The target is a bacterial DNA topoisomerase type IA zinc finger domain-containing protein.

Target sequence: MTETCDKCGGPMKVKRGRFGKFLACANYPQCKSVKPLTTGVACPEPGCTGQLTSRRTKRGKAFYSCSRYPDCKYAIWNKPVKQKCDGCGAPFLVEKYTKAKGAHLACPKCKWEPPKAGEAKP

Starting nanobody, numbered sequentially along the chain: EVQLVESGGGLVQPGGSLRLSCAASGYPVSDAFMGWYRQAPGKGREFVAAILSPSLIDYADSVKGRFTISRDNSKNTVYLQMNSLRAEDTAVYYCAADTLDYGGYDYWGQGTQVTVSS

Computed backbone of the complex, before any changes:
Amino acid sequence: MTETCDKCGGPMKVKRGRFGKFLACANYPQCKSVKPLTTGVACPEPGCTGQLTSRRTKRGKAFYSCSRYPDCKYAIWNKPVKQKCDGCGAPFLVEKYTKAKGAHLACPKCKWEPPKAGEAKP
Amino acid sequence: EVQLVESGGGLVQPGGSLRLSCAASGYPVSDAFMGWYRQAPGKGREFVAAILSPSLIDYADSVKGRFTISRDNSKNTVYLQMNSLRAEDTAVYYCAADTLDYGGYDYWGQGTQVTVSS
Repeated sequence: MTETCDKCGGPMKVKRGRFGKFLACANYPQCKSVKPLTTGVACPEPGCTGQLTSRRTKRGKAFYSCSRYPDCKYAIWNKPVKQKCDGCGAPFLVEKYTKAKGAHLACPKCKWEPPKAGEAKP
Repeated sequence: EVQLVESGGGLVQPGGSLRLSCAASGYPVSDAFMGWYRQAPGKGREFVAAILSPSLIDYADSVKGRFTISRDNSKNTVYLQMNSLRAEDTAVYYCAADTLDYGGYDYWGQGTQVTVSS
């Protein structure tokens, strides 16, 4: 979806910066407007219309917060993935890493984990 | 304008405890990634801890298990509980705010001295 620049009316482009991806006005450098890049994952707070956005702390650690922050204060460390939880119906899973399992997905609410790719279901 | 005022520093013996406070005005502490940094003489500023919410807290490896960051939104104040203090914790401790918008600014307090000495 093409975003429109709030300052000049031109199109927005995805850019990669030192601190992650963001949207920048295509008329750069004449227009230096920027916006956060959302993940496409809806904020799970009841009644919230925002989406989760990728952010970084000052020391570079990634986290994910509602695009309506601070009006909605939902935020998590793990990257959200738009995949419904089969355990409790939650609207997204999160990426995790453990030494024993490597990279995997888990539900942030009920901790359900999908089977690995290629595993037989019941 | 955003102002951050640190307090609670002092002289303490190794193994002792101190609690630092950062009173904020002009911005709700619940709306920012609030942090503590420290600077020893002749060194650069070093990250200590940061909090966005009770579930989003980050610590430097050197202080994990000894220091606890917390906040009281009703007092607009952030705290750093420092236990099991060591001589290498001696520094000026600064409160900082990251306001999370793309045009956001870092705000810094003036610092409070912590000295860990026998």

Every structure and outcome here comes from computational prediction, not from measurement.

True or false: with L56A in CDR2, the nanobody binds about as well as the starting sequence? False; it is predicted to bind worse. Neither version docks convincingly, so contacts cannot tell us why, and the start remains the parent sequence.

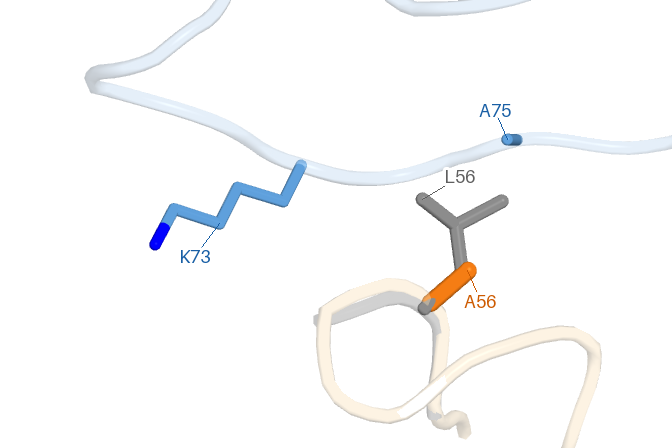
L56A near target Lys73 and Ala75, with the old binder overlaid on the new pose (old side chain gray, new orange, target residues blue). The close-ups each come from a single predicted structure, whose polar contacts are dashed; a bond that most other predictions lack is treated as absent in the text.

After I57L and D58I in CDR2, how does the design compare with the parent sequence? Its predicted binding is weaker. The pair reshapes one hydrophobic side chain and removes a negative charge, but there is no reliable pose to interpret.

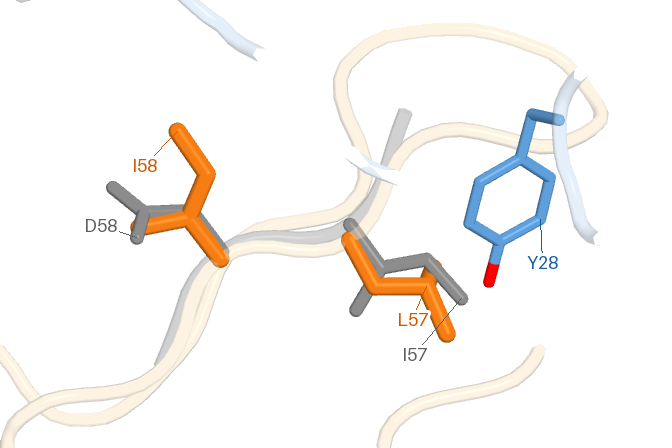
I57L and D58I near target Tyr28, with the old binder overlaid on the new pose.

What is your call on L52I in CDR2: keep, cut, or indifferent? Cut; computed binding worsens. The side chain now branches closer to the backbone, and the nanobody's placement stays uncertain.

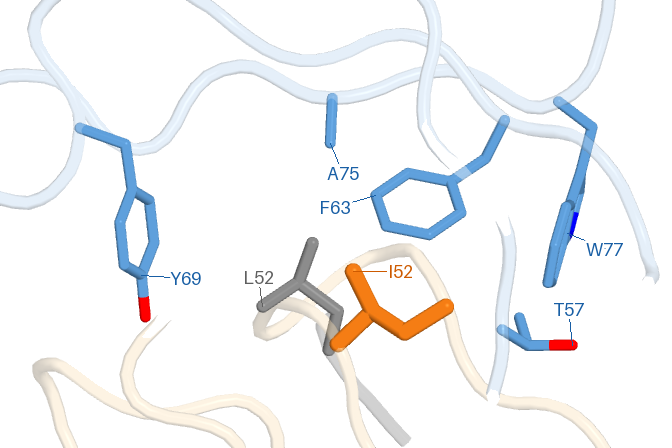
L52I among target Thr57, Phe63, Tyr69, Ala75 and Trp77.

Are S55E and D58L, both in CDR2, deleterious? Yes, they are predicted to weaken binding. The loop's negative charge moves three positions, but without a settled complex the cause remains open.

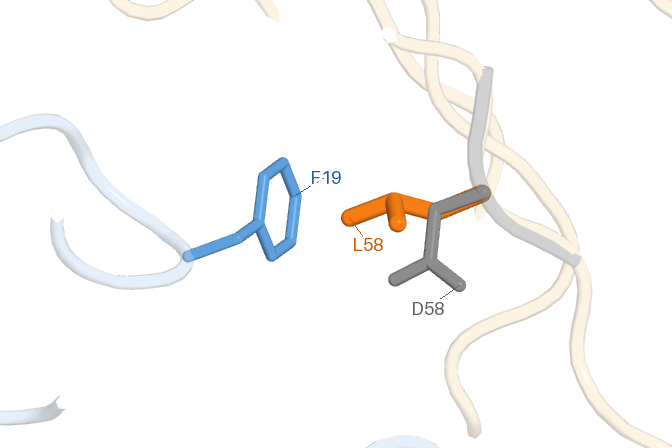
D58L near target Phe19, with the old binder overlaid on the new pose.

A quick check on D31N in CDR1: gain, loss, or wash? A predicted gain, and this becomes the parent sequence. A credible pose now appears, in which binder Asn31 rests against target Pro70 and hydrogen-bonds to target Lys73. Asparagine is about the size of aspartate, but its neutral amide may be easier to bury beside the proline.

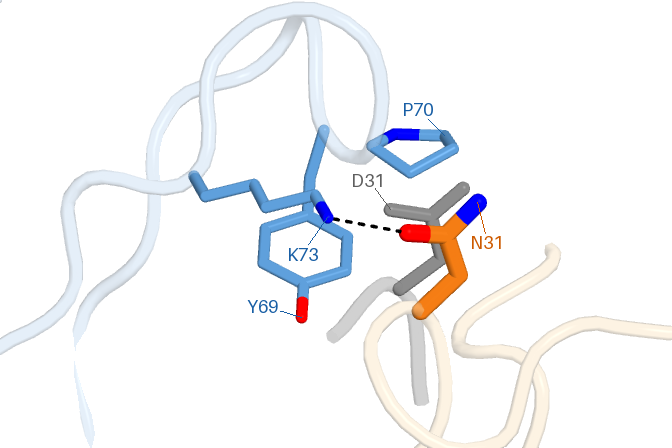
D31N beside target Tyr69, Pro70 and Lys73.

Is it true that Y27A, S30M and G104N together leave binding unchanged? No; modelled binding is far worse. In the parent sequence, Ser30 hydrogen-bonds to target Lys73 and, through its backbone, to target Tyr69. Binder Gly104 grazes target Arg18 and Phe19, while binder Tyr27 has no consistent partner. The design loses its defined pose, and no single change can take the blame.

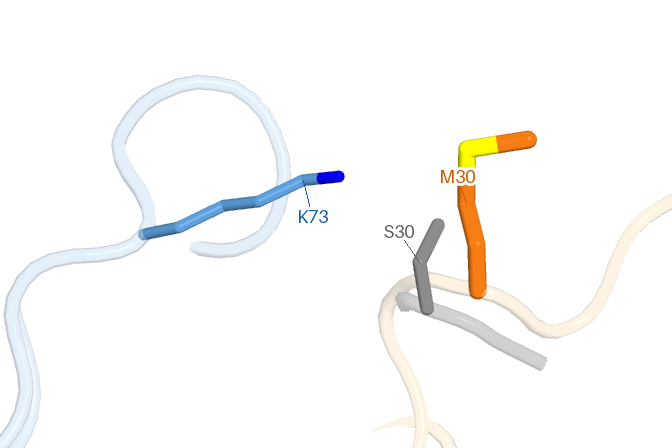
S30M near target Lys73, with the variant superposed on the earlier pose.

With I57Y and Y59V, where does the design stand against the parent sequence? It is expected to bind comparably, and neither change is kept. Binder position 57 only brushes target Trp77 with either side chain. Val59 loses the backbone hydrogen bond that Tyr59 makes to target Arg59. Packing also lapses between binder Leu56 and target Phe63, and between binder Asp98 and target Phe19. The contacts do not explain why these losses cost so little.

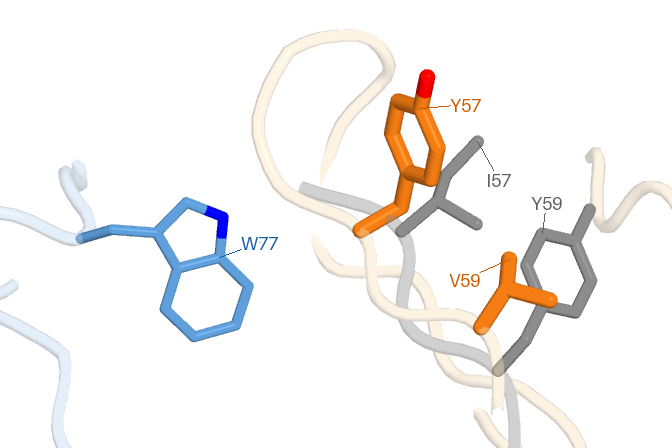
I57Y and Y59V with target Trp77.

Would you keep L56I, cut it, or be indifferent? Indifferent; predicted binding is flat, so leucine stays. Binder Leu56 lies against target Phe63, Ala75, Ile76 and Trp77, and isoleucine retains all but Phe63. This hydrophobic patch seems to accept either isomer.

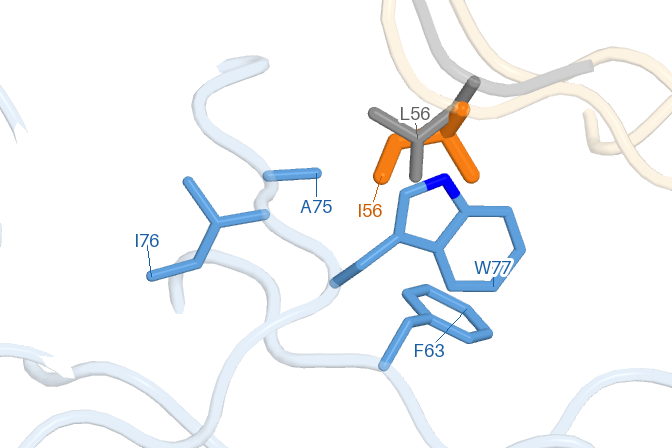
L56I against target Phe63, Ala75, Ile76 and Trp77.

Do N31F and I57V harm binding? Yes, the predicted loss is large, and the nanobody no longer docks reliably. Phenylalanine cannot reproduce the hydrogen bond from binder Asn31 to target Lys73, and may crowd target Pro70. Binder Ile57 only skims target Trp77, but the changes are not tested separately.

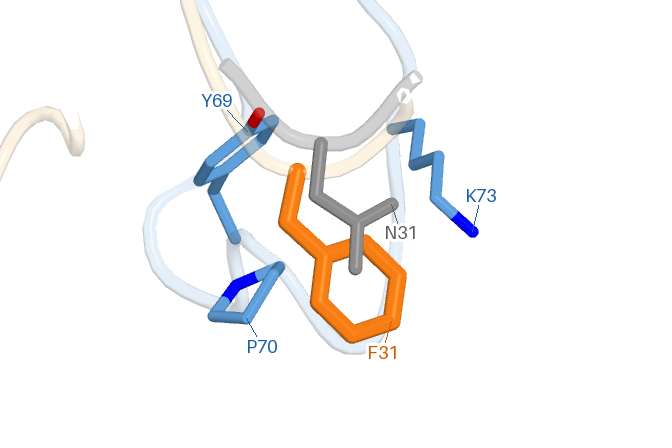
N31F beside target Tyr69, Pro70 and Lys73.

Gain, loss, or wash for F33Y in CDR1? A computed loss. Binder Phe33 sits against target Thr57 and Phe63, and with tyrosine the pose becomes uncertain. The added hydroxyl may be hard to accommodate among this parent sequence's side chains.

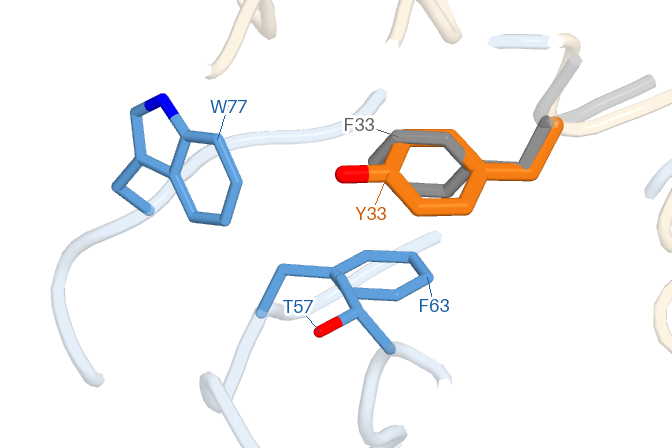
F33Y near target Thr57, Phe63 and Trp77.

True or false: N31P with L100V matches the parent sequence? False; predicted binding is far worse, with no dependable pose. Proline removes the binder amide that engages target Lys73 and constrains the backbone. In CDR3, binder Leu100 packs against target Tyr69 and makes a backbone hydrogen bond to target Arg55, an arrangement that the shorter valine might disturb. Either change could be responsible.

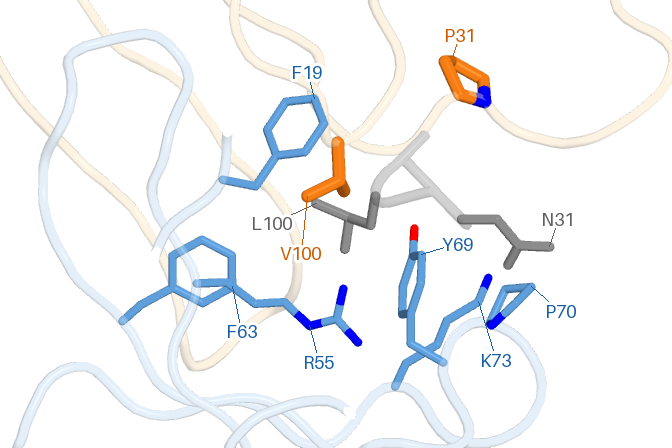
N31P and L100V among target Phe19, Arg55, Phe63, Tyr69, Pro70 and Lys73.

Following N31D, F33I and S53N, how does binding compare? It is modelled as weaker, and the docking is unresolved. The design reverses the earlier favorable change at position 31 and removes the ring lying against target Thr57 and Phe63, while binder Ser53 has no lasting contact to lose. Their individual effects are unknown.

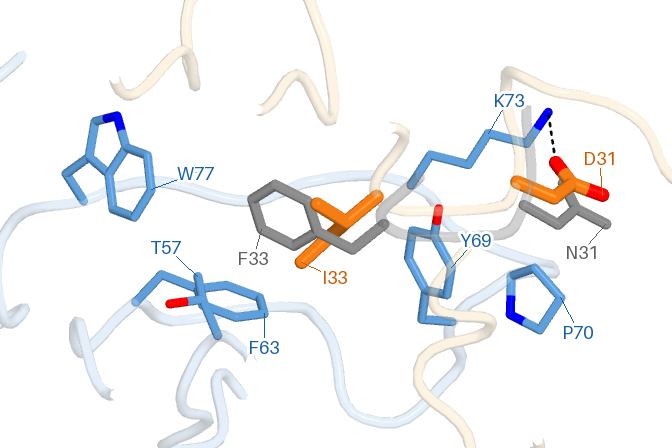
N31D and F33I near target Thr57, Phe63, Tyr69, Pro70, Lys73 and Trp77.

Keep, cut, or indifferent on S30L? Indifferent; expected binding is about the same, and serine stays. Binder Leu30 gives up the hydrogen bonds to target Tyr69 and Lys73 but leans against that lysine, whose long hydrocarbon stem may offer compensation.

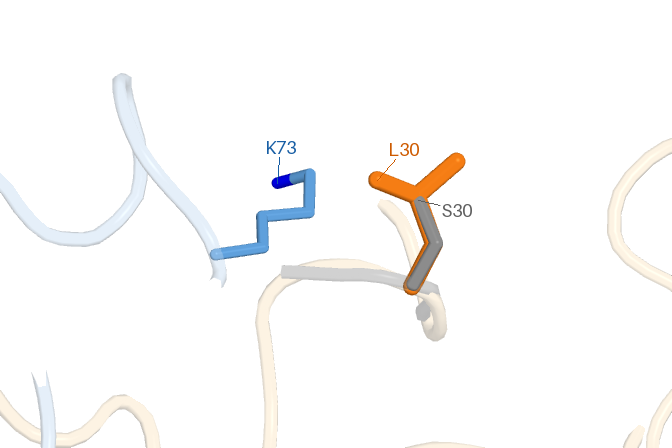
S30L beside target Lys73.

Are D101L and G103Y in CDR3 deleterious? No, they are predicted to be advantageous, and both enter the parent sequence. Binder position 101 just grazes target Phe19 before and after. Where Gly103 has no regular partner, binder Tyr103 hydrogen-bonds to target Lys15 and nestles against target Phe22, Tyr28 and Val34. Covering this largely aromatic patch plausibly helps, though neither change is isolated.

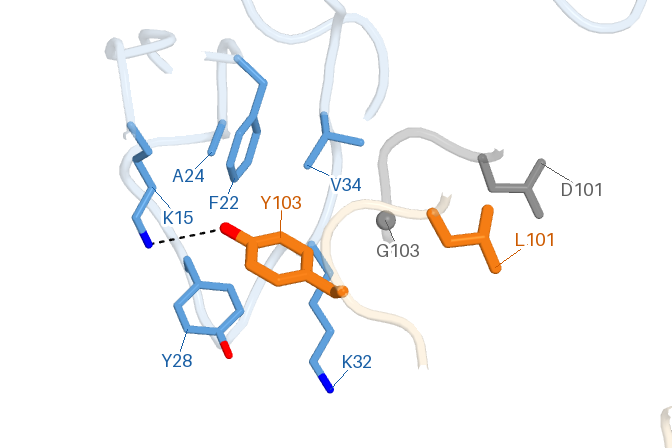
D101L and G103Y with target Lys15, Phe22, Ala24, Tyr28, Lys32 and Val34.

What about F33Y, L52F and L100D together: gain, loss, or wash? A computed gain, and all three are carried forward. Binder Tyr33 keeps target Thr57 but exchanges Phe63 for Phe19. Binder Phe52 retains leucine's contacts with target Phe63 and Tyr69 and adds Ser65 and Ala75. Binder Asp100 surrenders target Arg55 and Tyr69, merely brushing Phe19. Elsewhere, binder Tyr37 and Ser55 gain hydrogen bonds to target Lys58 and the Ala75 backbone respectively, and binder Asp98 gains a salt bridge with target Arg18. Since F33Y alone is unfavorable in an earlier parent sequence, its effect may depend on its neighbors, or the other changes may outweigh it.

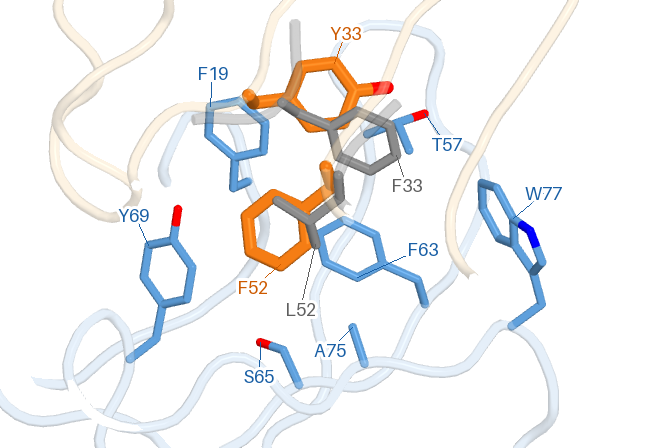
F33Y and L52F among target Phe19, Thr57, Phe63, Ser65, Tyr69, Ala75 and Trp77.

Suppose I claim that L56I with D106E makes no difference: true or false? False; predicted binding improves, giving a new parent sequence. Binder Ile56 touches the same four target residues as leucine, and Glu106 in CDR3 preserves aspartate's salt bridges with target Arg18 and Lys58. Hydrogen bonds involving backbone appear from binder Ser30, Tyr33 and Ser55 to target Lys73, Lys58 and Trp77 respectively, while one from binder Leu101 to target Arg55 disappears. The interface may be settling into a better fit.

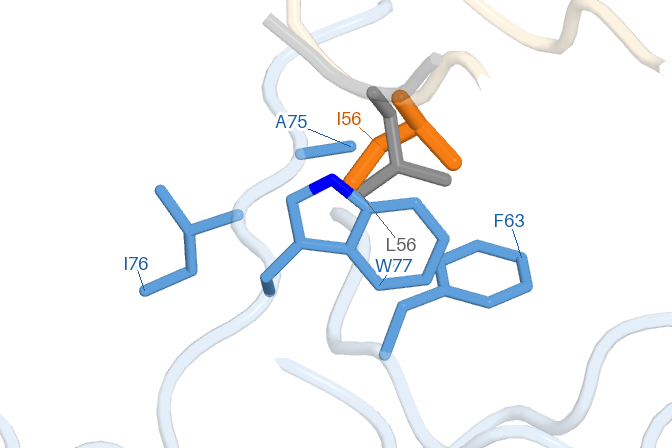
L56I beside target Phe63, Ala75, Ile76 and Trp77.

After D98A and Y102H in CDR3, how does the design compare? It is predicted to bind far worse and has no trustworthy pose. Alanine cannot form binder Asp98's salt bridges with target Arg18 and Lys58, and offers less surface to target Phe19. Histidine is smaller and more polar than binder Tyr102, which covers target Phe22, Val34 and Pro36. Either loss could matter.

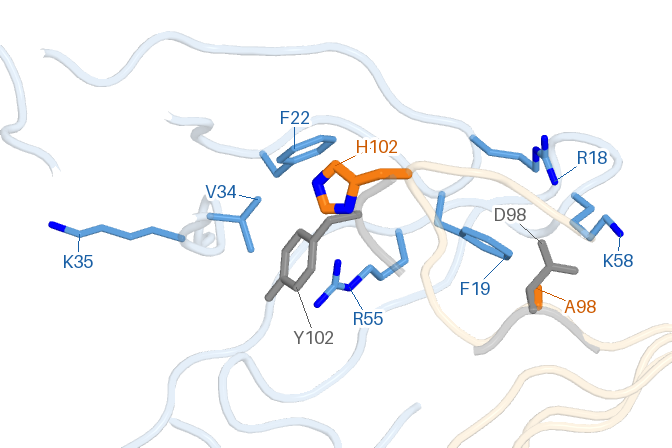
D98A and Y102H near target Arg18, Phe19, Phe22, Val34 and Lys58, with the variant superposed on the earlier pose.

The best design overall carries D31N, F33Y, L52F, L56I, L100D, D101L, G103Y and D106E. It is predicted to bind far better than the start, with moderate confidence in the modelled interface.

Final sequence: EVQLVESGGGLVQPGGSLRLSCAASGYPVSNAYMGWYRQAPGKGREFVAAIFSPSIIDYADSVKGRFTISRDNSKNTVYLQMNSLRAEDTAVYYCAADTDLYYGYEYWGQGTQVTVSS

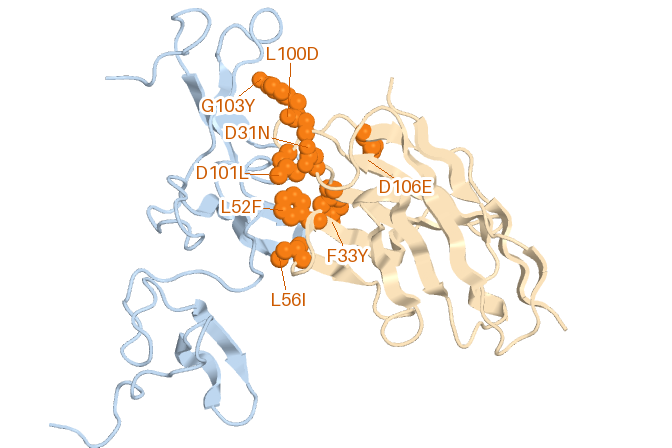
The final complex, with the target pale blue, the binder pale orange and side chains that differ from the start as orange spheres.

So what does this target want from a binder? The predictions favor a small neutral amide at binder position 31, beside target Pro70 and Lys73. They favor aromatic rings at binder positions 33 and 52 and a branched hydrophobic residue at 56, together covering target Phe19, Thr57, Phe63, Tyr69 and Ala75 through Trp77. Binder tyrosines at 102 and 103 suit the patch around target Phe22 and Val34. Acidic binder residues at 98 and 106 meet target Arg18 and Lys58, while binder Asp58 pairs with target Arg59 and Lys61. The predictions argue against aspartate at binder position 31 and alanine at 56. On the evidence of combined changes only, they also discourage phenylalanine or proline at 31, histidine at 102, and removing the charge at 58 or 98.